The target is a NUDIX hydrolase from Euryhalocaulis.

Target sequence: MADADEGYLMLETVKQLWPTREKLTGPAITQAGVIPYAVKDGVAVYLLVTSRRTGRWIFPKGGCDAGESAPECAAREAREEAGVEGEVTGPAVGFYRDRKVHPMRRKLIEVAMYPLRVSEQLEDWPEKDERQRHWATLEEARKLLTTPGLFELVERAEEHILAAHEASGAGHQA

Starting nanobody (VHH), numbered sequentially along the chain: EVQLVESGGGVVQPGGSLRLSCVASRISDSYTSMAWYRQTPGNQRDWLATINAIGITEYADSVKGRFTVSRDNAKNTVYLQMNSLRPEDTALYYCRDIVGQYWGQGTLVTVSS

The two are predicted to dock like this:
């Protein structure tokens, strides 16, 4: 029990013991996703998009192209799905799992999530007519994000984002 | 339960202006994102503009440059300033709390000579 008294270790153990998912075919497909953010007046906001099939609020994500790193993939998906450009500002904050419904079969995906500081918001982008986008505070994201594990990644990202913003001092030194 | 009350609709000539208001009753969360829609008889509601809790806005192409959304969080109020109005802007205008998915009752705008 000494090795398992950390919150993360207990959570992982309970996770593996509790939900027995129905068996899905094959290993999980790894994708890259992005948590696009901005900080305005000391408040972080996050750019969410709707999924194309179900209309659920999620973050931009997709499979990486050949030769593309996961951070590069995350940035490309942000532009394609949400119409934003910026800089990936850290390593993946974590992963979440979701189900991708393909016409022929269901697959489990695992998405590594990267924080991206938005520097430009485009008025036209590839998936504008297929997805809504919405800038949400953490409180709004808590209510909108229903995929298990996804909101917790935003929570984790916010702690890092706000700490980095405070340390920069750019907005406070004027 | 949250109630949204739109006001400021009326009759105006083409080229005129109106300012719509949306007051949220019993909303305690001033960080709620709000949107404006409009509807003509027999049609779906069309999205016009959204403003998030910290003032970031987005507009439909049909109204960009003519309509401006703004908010006063101290009053729990969101505004739609409509300029250069055209007859095709005649509609029932609604505000919506996107997070809670609540609608107001609507306010009628008529643009006619």
């Amino acid at each position: 029990m000494a090795d398992a008294d950390e919150g993360y270790l207990m959570l992982e153990t309970v996770k593996q013991l509790w939900p027995t998912r129905e068996k899905l075919t094959g290993p999980a497909i790894t994708q890259a996703g992005v948590i696009p953010y901005a900080v305005k007046d000391g408040v972080a906001v996050y750019l969410l998009v709707t999924s194309r099939r179900t209309g659920r609020w999620i973050f931009p994500k997709g499979g990486c192209d050949a030769g593309e790193s996961a951070p590069e993939c995350a940035a490309r998906e942000a532009r394609e799905e949400a119409g934003v450009e910026g800089e990936v500002t850290g390593p993946a904050v974590g992963f979440y799992r979701d189900r991708k419904v393909h016409p022929m079969r269901r697959k489990l995906i695992e998405v590594a999530m990267y924080p991206l500081r938005v520097s430009e918001q485009l008025e036209d982008w590839p998936e504008k007519d297929e997805r809504q986008r919405h800038w949400a505070t953490l409180e709004e994201a808590r209510k909108l994000l229903t995929t298990p594990g996804l909101f917790e990644l935003v929570e984790r990202a916010e702690e890092h984002i706000l700490a980095a913003h405070e340390a920069s001092g750019a907005g406070h030194q004027a | 339960e949250v109630q949204l009350v739109e006001s400021g609709g009326g009759v105006v000539q083409p080229g005129g202006s109106l300012r719509l208001s949306c007051v949220a009753s019993r909303i305690s969360d001033s960080y709620t994102s709000m949107a404006w829609y409009r509807q003509t008889p027999g049609n779906q509601r069309d999205w016009l503009a959204t403003i998030n809790a910290i003032g970031i806005t987005e507009y439909a192409d049909s109204v960009k440059g003519r309509f401006t959304v703004s908010r006063d969080n101290a009053k729990n109020t969101v505004y739609l300033q409509m300029n250069s109005l055209r007859p095709e802007d005649t509609a029932l205008y609604y505000c919506r709390d996107i997070v809670g998915q609540y609608w107001g009752q609507g306010t009628l705008v008529t643009v006619s000579s």

All structures and binding outcomes described here are predicted, not measured.

## Design 1

The binder receives tryptophan in place of Ser33 in CDR1, along with phenylalanine in place of Gly55 and serine in place of Glu58 in CDR2. The starting nanobody cannot be placed reliably on the target, so the old residues have no assignable contacts. Predicted binding is weaker. The variant's position is also uncertain, leaving no structural explanation, and the starting sequence remains the current lead.

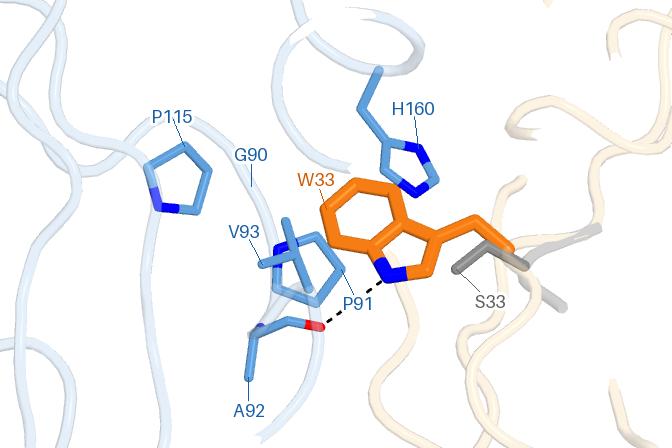
Tryptophan (new side chain, orange) in place of Ser33 (old, gray) is shown with target Pro91, Val93, Pro115 and His160 (blue), the old binder being laid onto the new pose. Here and below, any dashes link polar atoms that lie close in one sampled model; the text follows the consensus of the predictions, so the two can differ.

## Design 2

This design has tyrosine in place of Ile54, a CDR2 residue with no established contacts in the current lead. The modelled interaction gets weaker, and the edit is dropped. No dependable binding mode emerges to show why the larger, aromatic side chain fares worse.

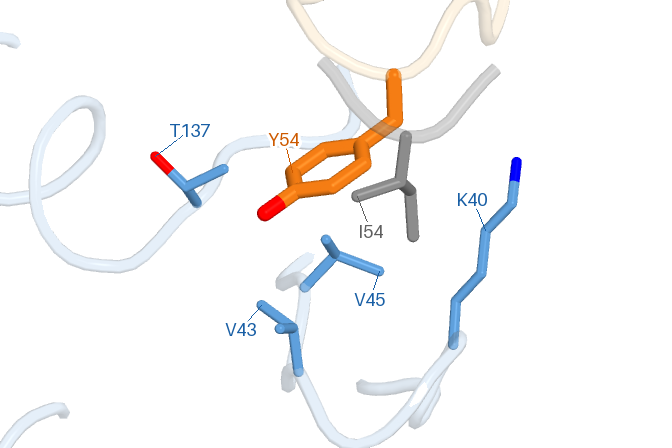
Tyrosine in place of Ile54 is shown with target Lys40, Val43, Val45 and Thr137.

## Design 3

The edit is leucine in place of Ile98 in CDR3, whose partners are likewise undefined. By the model, this nanobody is more likely to bind, and it becomes the current lead. It now adopts a well-defined position, with Leu98 resting against target His134. The two side chains are isomers, so the benefit probably comes from shape: leucine branches one carbon farther from the backbone.

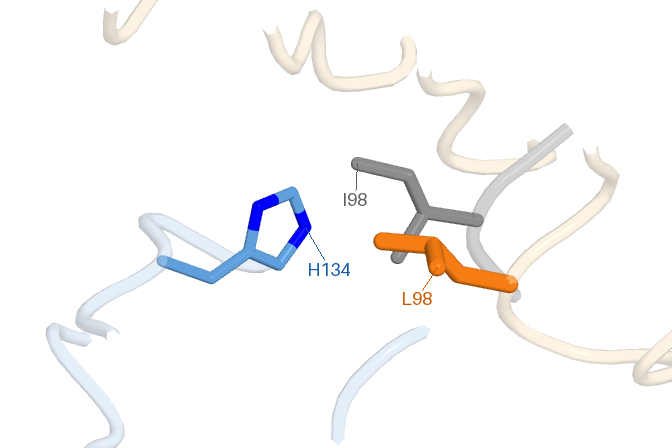
Leucine in place of Ile98 appears with target His134.

## Design 4

CDR2 takes valine in place of Ile54, which in the current lead lies against target Lys40, Val43 and Val45. The edit is computed to be unfavorable and is not kept. The complex is no longer predicted with confidence. Valine is one carbon smaller and may cover this largely nonpolar strand surface less well.

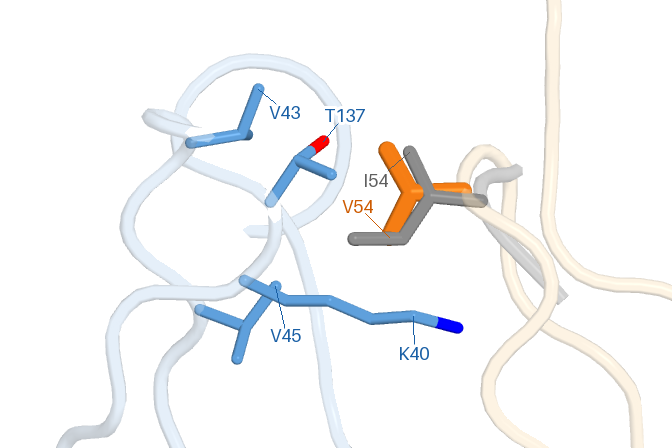
Valine in place of Ile54 is drawn with target Lys40, Val43, Val45 and Thr137.

## Design 5

This design combines proline in place of Tyr31 in CDR1 with methionine in place of Ile56 and asparagine in place of Glu58 in CDR2. Tyr31 grazes target Glu140, and Ile56 sits against target Lys40, Val45 and Trp135. Glu58 hydrogen-bonds to target Gln121 and lies along target Arg133, forming a salt bridge.

Predicted binding is stronger, and all three edits enter the current lead. Pro31 and Met56 keep their predecessors' partners, while Asn58 stays against Arg133 without the salt bridge. Elsewhere, binder Trp47 gains contact with target Gln132, and binder Asn52 with target Trp135. A closer overall fit may outweigh the lost charge pair, but no single edit can be credited.

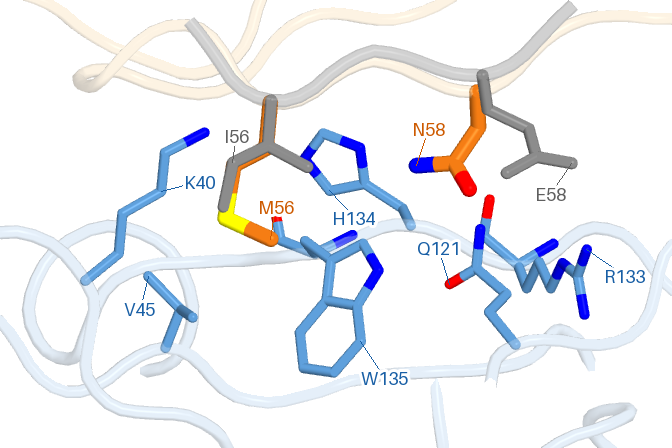
Methionine in place of Ile56 and asparagine in place of Glu58 are shown with target Lys40, Val45, Gln121, Arg133 and Trp135.

## Design 6

Here CDR2 carries tyrosine in place of Asn52, which lies against target Trp135 and hydrogen-bonds to its backbone. The modelled interaction gets much weaker, so Asn52 stays. The variant has no reliable placement. A bulky ring probably cannot fit where the short amide reaches the target's main chain.

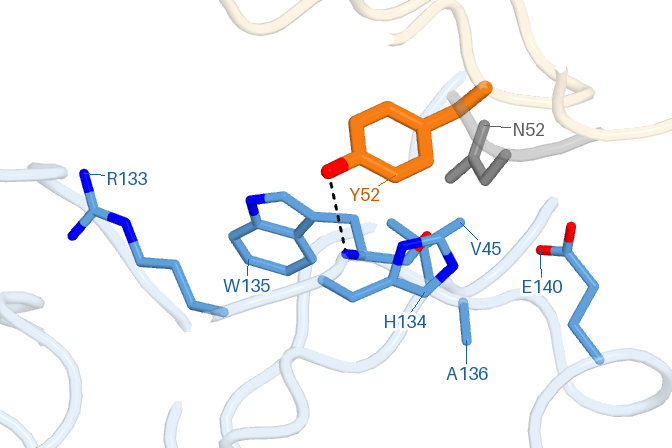
Tyrosine in place of Asn52 appears with target His134, Trp135, Ala136 and Glu140.

## Design 7

The edits, all in CDR2, are isoleucine in place of Thr50, proline in place of Ile51 and asparagine in place of Ile54. Thr50 contacts and hydrogen-bonds to target His134, which Ile51 only brushes, and Ile54 covers target Lys40, Val43 and Val45. The combination is computed to be highly unfavorable and is discarded. No trustworthy complex results. A lost hydroxyl, a backbone distorted by proline and a polar group on a nonpolar patch could each contribute.

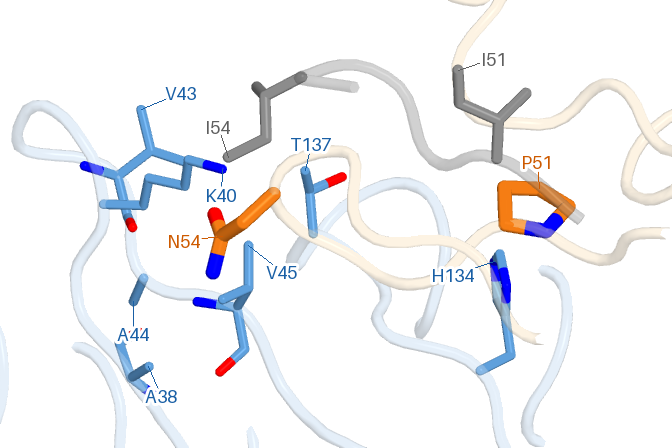
Asparagine in place of Ile54 and proline in place of Ile51 are laid onto the earlier design's pose, with target Lys40, Val43, Val45 and His134.

## Design 8

CDR3 receives glycine in place of Leu98, which nestles against target Trp57 and His134. Predicted binding is essentially unchanged, and the current lead keeps leucine. Gly98 hardly reaches His134, and the nanobody shifts. Binder Ser33 trades its hydrogen bonds to target His134 and Glu140, and its packing with His134, for a bond to the backbone of target Trp135. Binder Ile54 picks up target Ala38 and Val39. These new contacts may offset the missing side chain.

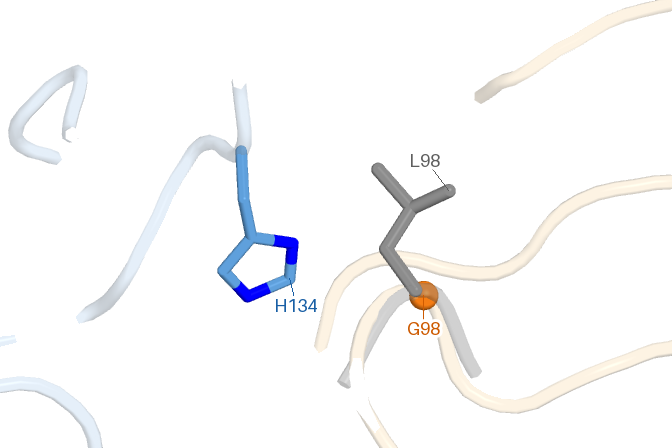
Glycine in place of Leu98 is shown with target His134, the old binder being laid onto the new pose.

## Design 9

This variant has proline in place of Asn52, the binder residue hydrogen-bonded to the main chain of target Trp135. It is far less likely to bind, by the model, and is set aside. Its orientation on the target is unresolved. Proline has no side-chain group to make that bond and may also bend CDR2 out of shape.

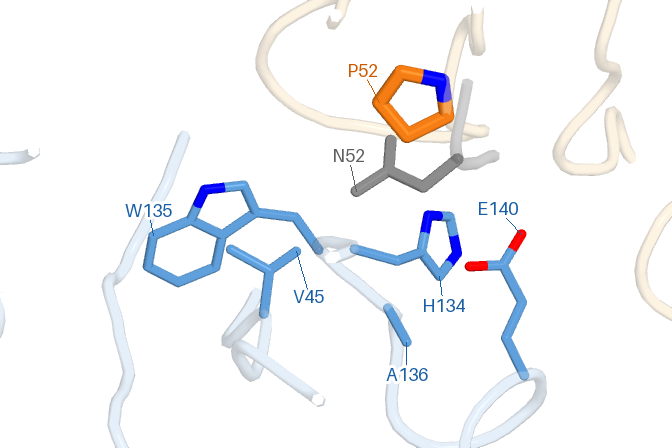
Proline in place of Asn52 is drawn with target Val45, His134, Trp135 and Ala136.

## Design 10

The binder takes aspartate in place of Ser33, serine in place of Asn58 and valine in place of Leu98. Ser33 hydrogen-bonds to target His134 and Glu140, Asn58 leans on target Arg133, and Leu98 meets target Trp57 and His134. Predicted binding is much weaker, and none of the edits is retained. New contacts cannot be assigned with confidence. Repulsion between Asp33 and target Glu140 is plausible, as is a poor fit for valine, but the effects cannot be separated.

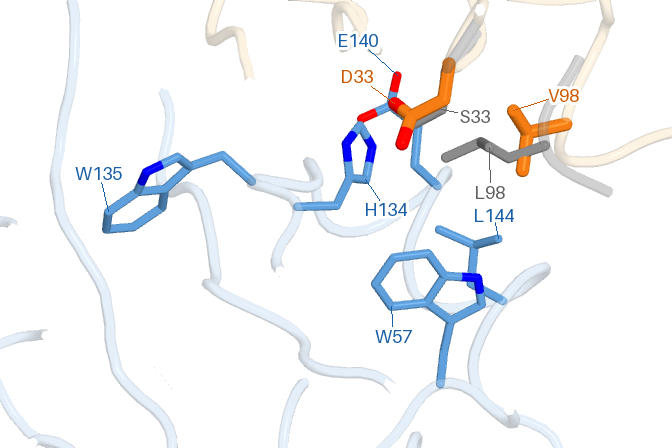
Aspartate in place of Ser33 and valine in place of Leu98 are laid onto the earlier design's pose, with target Trp57, His134, Glu140 and Leu144.

## Design 11

The edit is glutamine in place of Ile54, which rests on target Lys40, Val43 and Val45. The modelled interaction gets far weaker, and the current lead stands. Gln54 only skims target Lys40, Val45 and Thr137. Binder Ala53 loses its backbone hydrogen bond to target Glu140, and binder Val99 moves from target Leu144 to Glu140. New contacts from binder Thr50 to the target Arg133 backbone and from binder Asp61 to target Lys128 do not compensate. A polar amide seems a poor match for the valine patch.

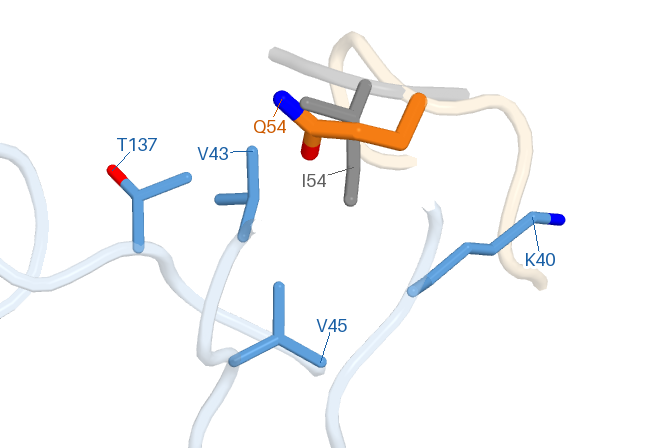
Glutamine in place of Ile54 appears with target Lys40, Val43, Val45 and Thr137.

## Design 12

CDR1 carries threonine in place of Ser33. The serine sits against target His134 and hydrogen-bonds to it, while bonding to target Glu140 through both side chain and backbone. The edit is computed to be strongly unfavorable and is rejected. The nanobody no longer settles into a credible position. Since threonine keeps the hydroxyl, its extra methyl group probably crowds a tight polar site.

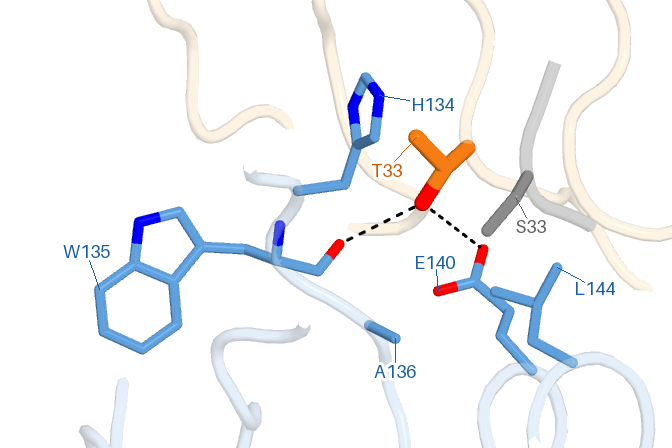
Threonine in place of Ser33 is shown with target His134, Trp135, Glu140 and Leu144.

## Design 13

CDR2 takes isoleucine in place of Ala53, whose backbone hydrogen-bonds to target Glu140. Predicted binding is much stronger, and this design becomes the current lead. Ile53 preserves the bond and adds side-chain packing against Glu140, which lies in a helix. Binder Thr50 gains a hydrogen bond to the backbone of target Arg133, and binder Asn58 also bonds to that arginine, although binder Ile54 loses contact with target Val43. The larger side chain likely fills space beside the glutamate's methylene groups and helps seat CDR2 along the target strand.

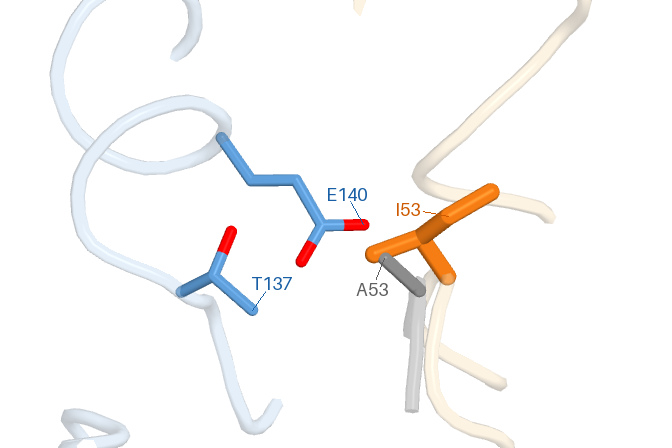
Isoleucine in place of Ala53 is drawn with target Thr137 and Glu140.

## Design 14

This design puts leucine in place of Asn52, which still touches target Trp135 and bonds to its backbone. By the model, binding becomes far less likely, and asparagine is kept. No convincing arrangement of the complex is found. Leucine is close to asparagine in shape, which suggests that the amide's hydrogen bonding is what matters.

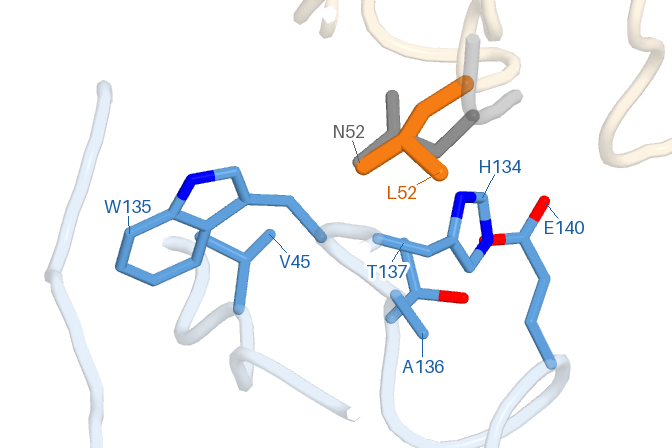
Leucine in place of Asn52 appears with target His134, Trp135, Ala136 and Thr137.

## Design 15

CDR2 receives asparagine in place of Thr50, methionine in place of Asn52 and serine in place of Thr57. Thr50 hydrogen-bonds to target His134 and the Arg133 backbone, and Asn52 to the backbone of target Trp135, a residue Thr57 touches only lightly. The modelled interaction gets much weaker, leaving the current lead as it is. The variant's placement is too uncertain to interpret. Losing the Asn52 amide would fit the other results at that position, though the accompanying edits may share the blame.

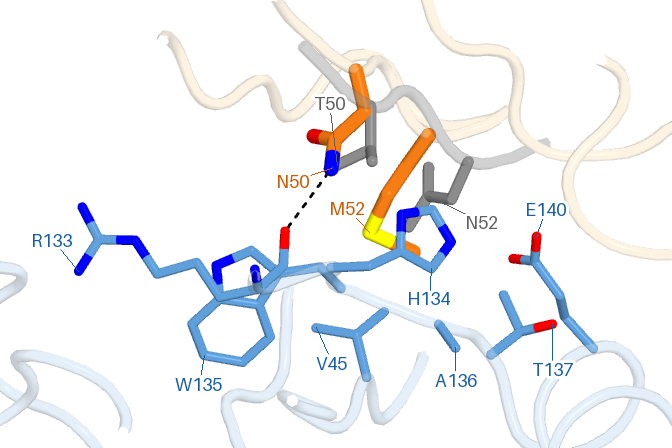
Methionine in place of Asn52 and asparagine in place of Thr50 are shown with target Arg133, His134 and Trp135.

## Design 16

Isoleucine in place of Leu98 restores the starting residue where leucine contacts target Trp57 and His134. The reversal is computed to be highly unfavorable and is not adopted. Ile98 keeps His134 but meets target Leu144 instead of Trp57. Hydrogen bonds disappear from binder Tyr37, Thr50 and Asn58 to target Gln132, the Arg133 backbone and Gln121, respectively, and binder Asp61 approaches the like-charged target Asp129. Binder Ile53 and Ile54 do gain packing with target Thr137 and Val45, respectively. Branching next to the backbone may nudge the whole interface out of alignment, which would explain why isoleucine appears costlier here than glycine.

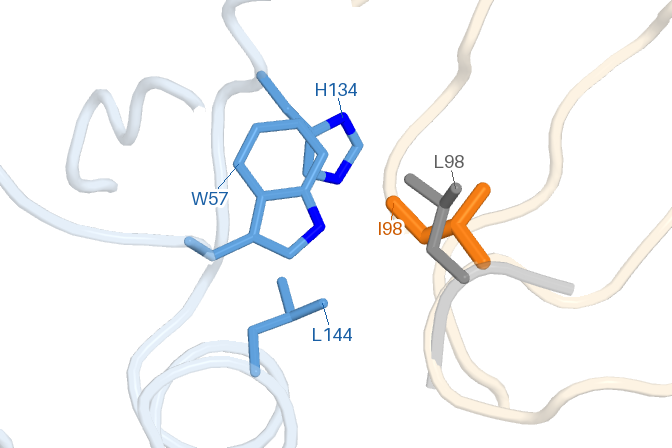
Isoleucine in place of Leu98 is drawn with target Trp57, His134 and Leu144.

## Design 17

The edit is glutamine in place of Ile51, a CDR2 residue in marginal contact with target His134. Predicted binding is far weaker, and isoleucine stays. Gln51 makes the same faint contact, while binder Asn58 loses its hydrogen bond to target Arg133. The contacts alone hardly explain so large an effect. Ile51 may instead support CDR2 from within the nanobody's own core.

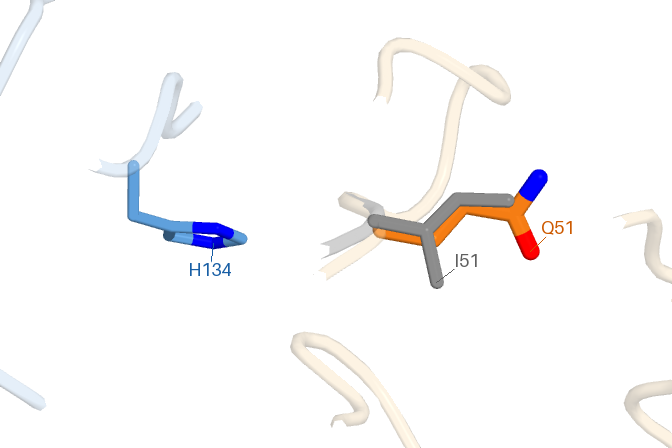
Glutamine in place of Ile51 appears with target His134.

## What the predictions favor

Design 13 is the best overall, with much stronger predicted binding than the starting nanobody and a confidently modelled interface. It carries Pro31, Ile53, Met56, Asn58 and Leu98.

Final sequence: EVQLVESGGGVVQPGGSLRLSCVASRISDSPTSMAWYRQTPGNQRDWLATINIIGMTNYADSVKGRFTVSRDNAKNTVYLQMNSLRPEDTALYYCRDLVGQYWGQGTLVTVSS

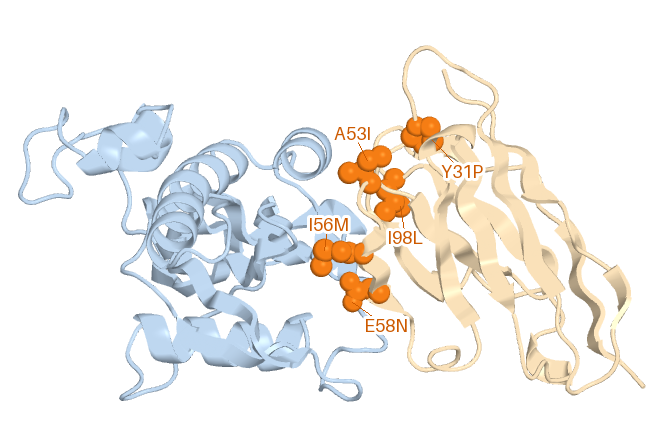
The final complex is shown with the target in pale blue, the binder in pale orange and the side chains that differ from the start as orange spheres.

The predictions favor compact polar side chains facing the target strand from Gln132 to Trp135 and the helix residue Glu140. Binder Ser33 hydrogen-bonds to target His134 and Glu140, Thr50 to target His134 and the Arg133 backbone, Asn52 to the target Trp135 backbone, and Asn58 to target Gln121 and Arg133.

Around this polar center, they favor nonpolar packing: binder Ile53 against target Glu140, Met56 against target Lys40, Val45 and Trp135, Leu98 against target Trp57 and His134, and Val99 against target Lys143 and Leu144. Of the retained edits, only Ile53 and Leu98 show a predicted benefit in isolation. The binder's framework also contributes, with Tyr37 and Trp47 meeting target Gln132 and Asp61 forming a salt bridge with target Lys128.

In the binder, the predictions argue against replacing Asn52, enlarging Ser33 even by a methyl group, or putting glutamine at position 51. They prefer isoleucine at position 54 to the smaller, aromatic and polar alternatives tried, although it is not a main contact in the final complex. At position 98 they tolerate glycine and disfavor isoleucine, suggesting that a branch next to the backbone is the feature to avoid.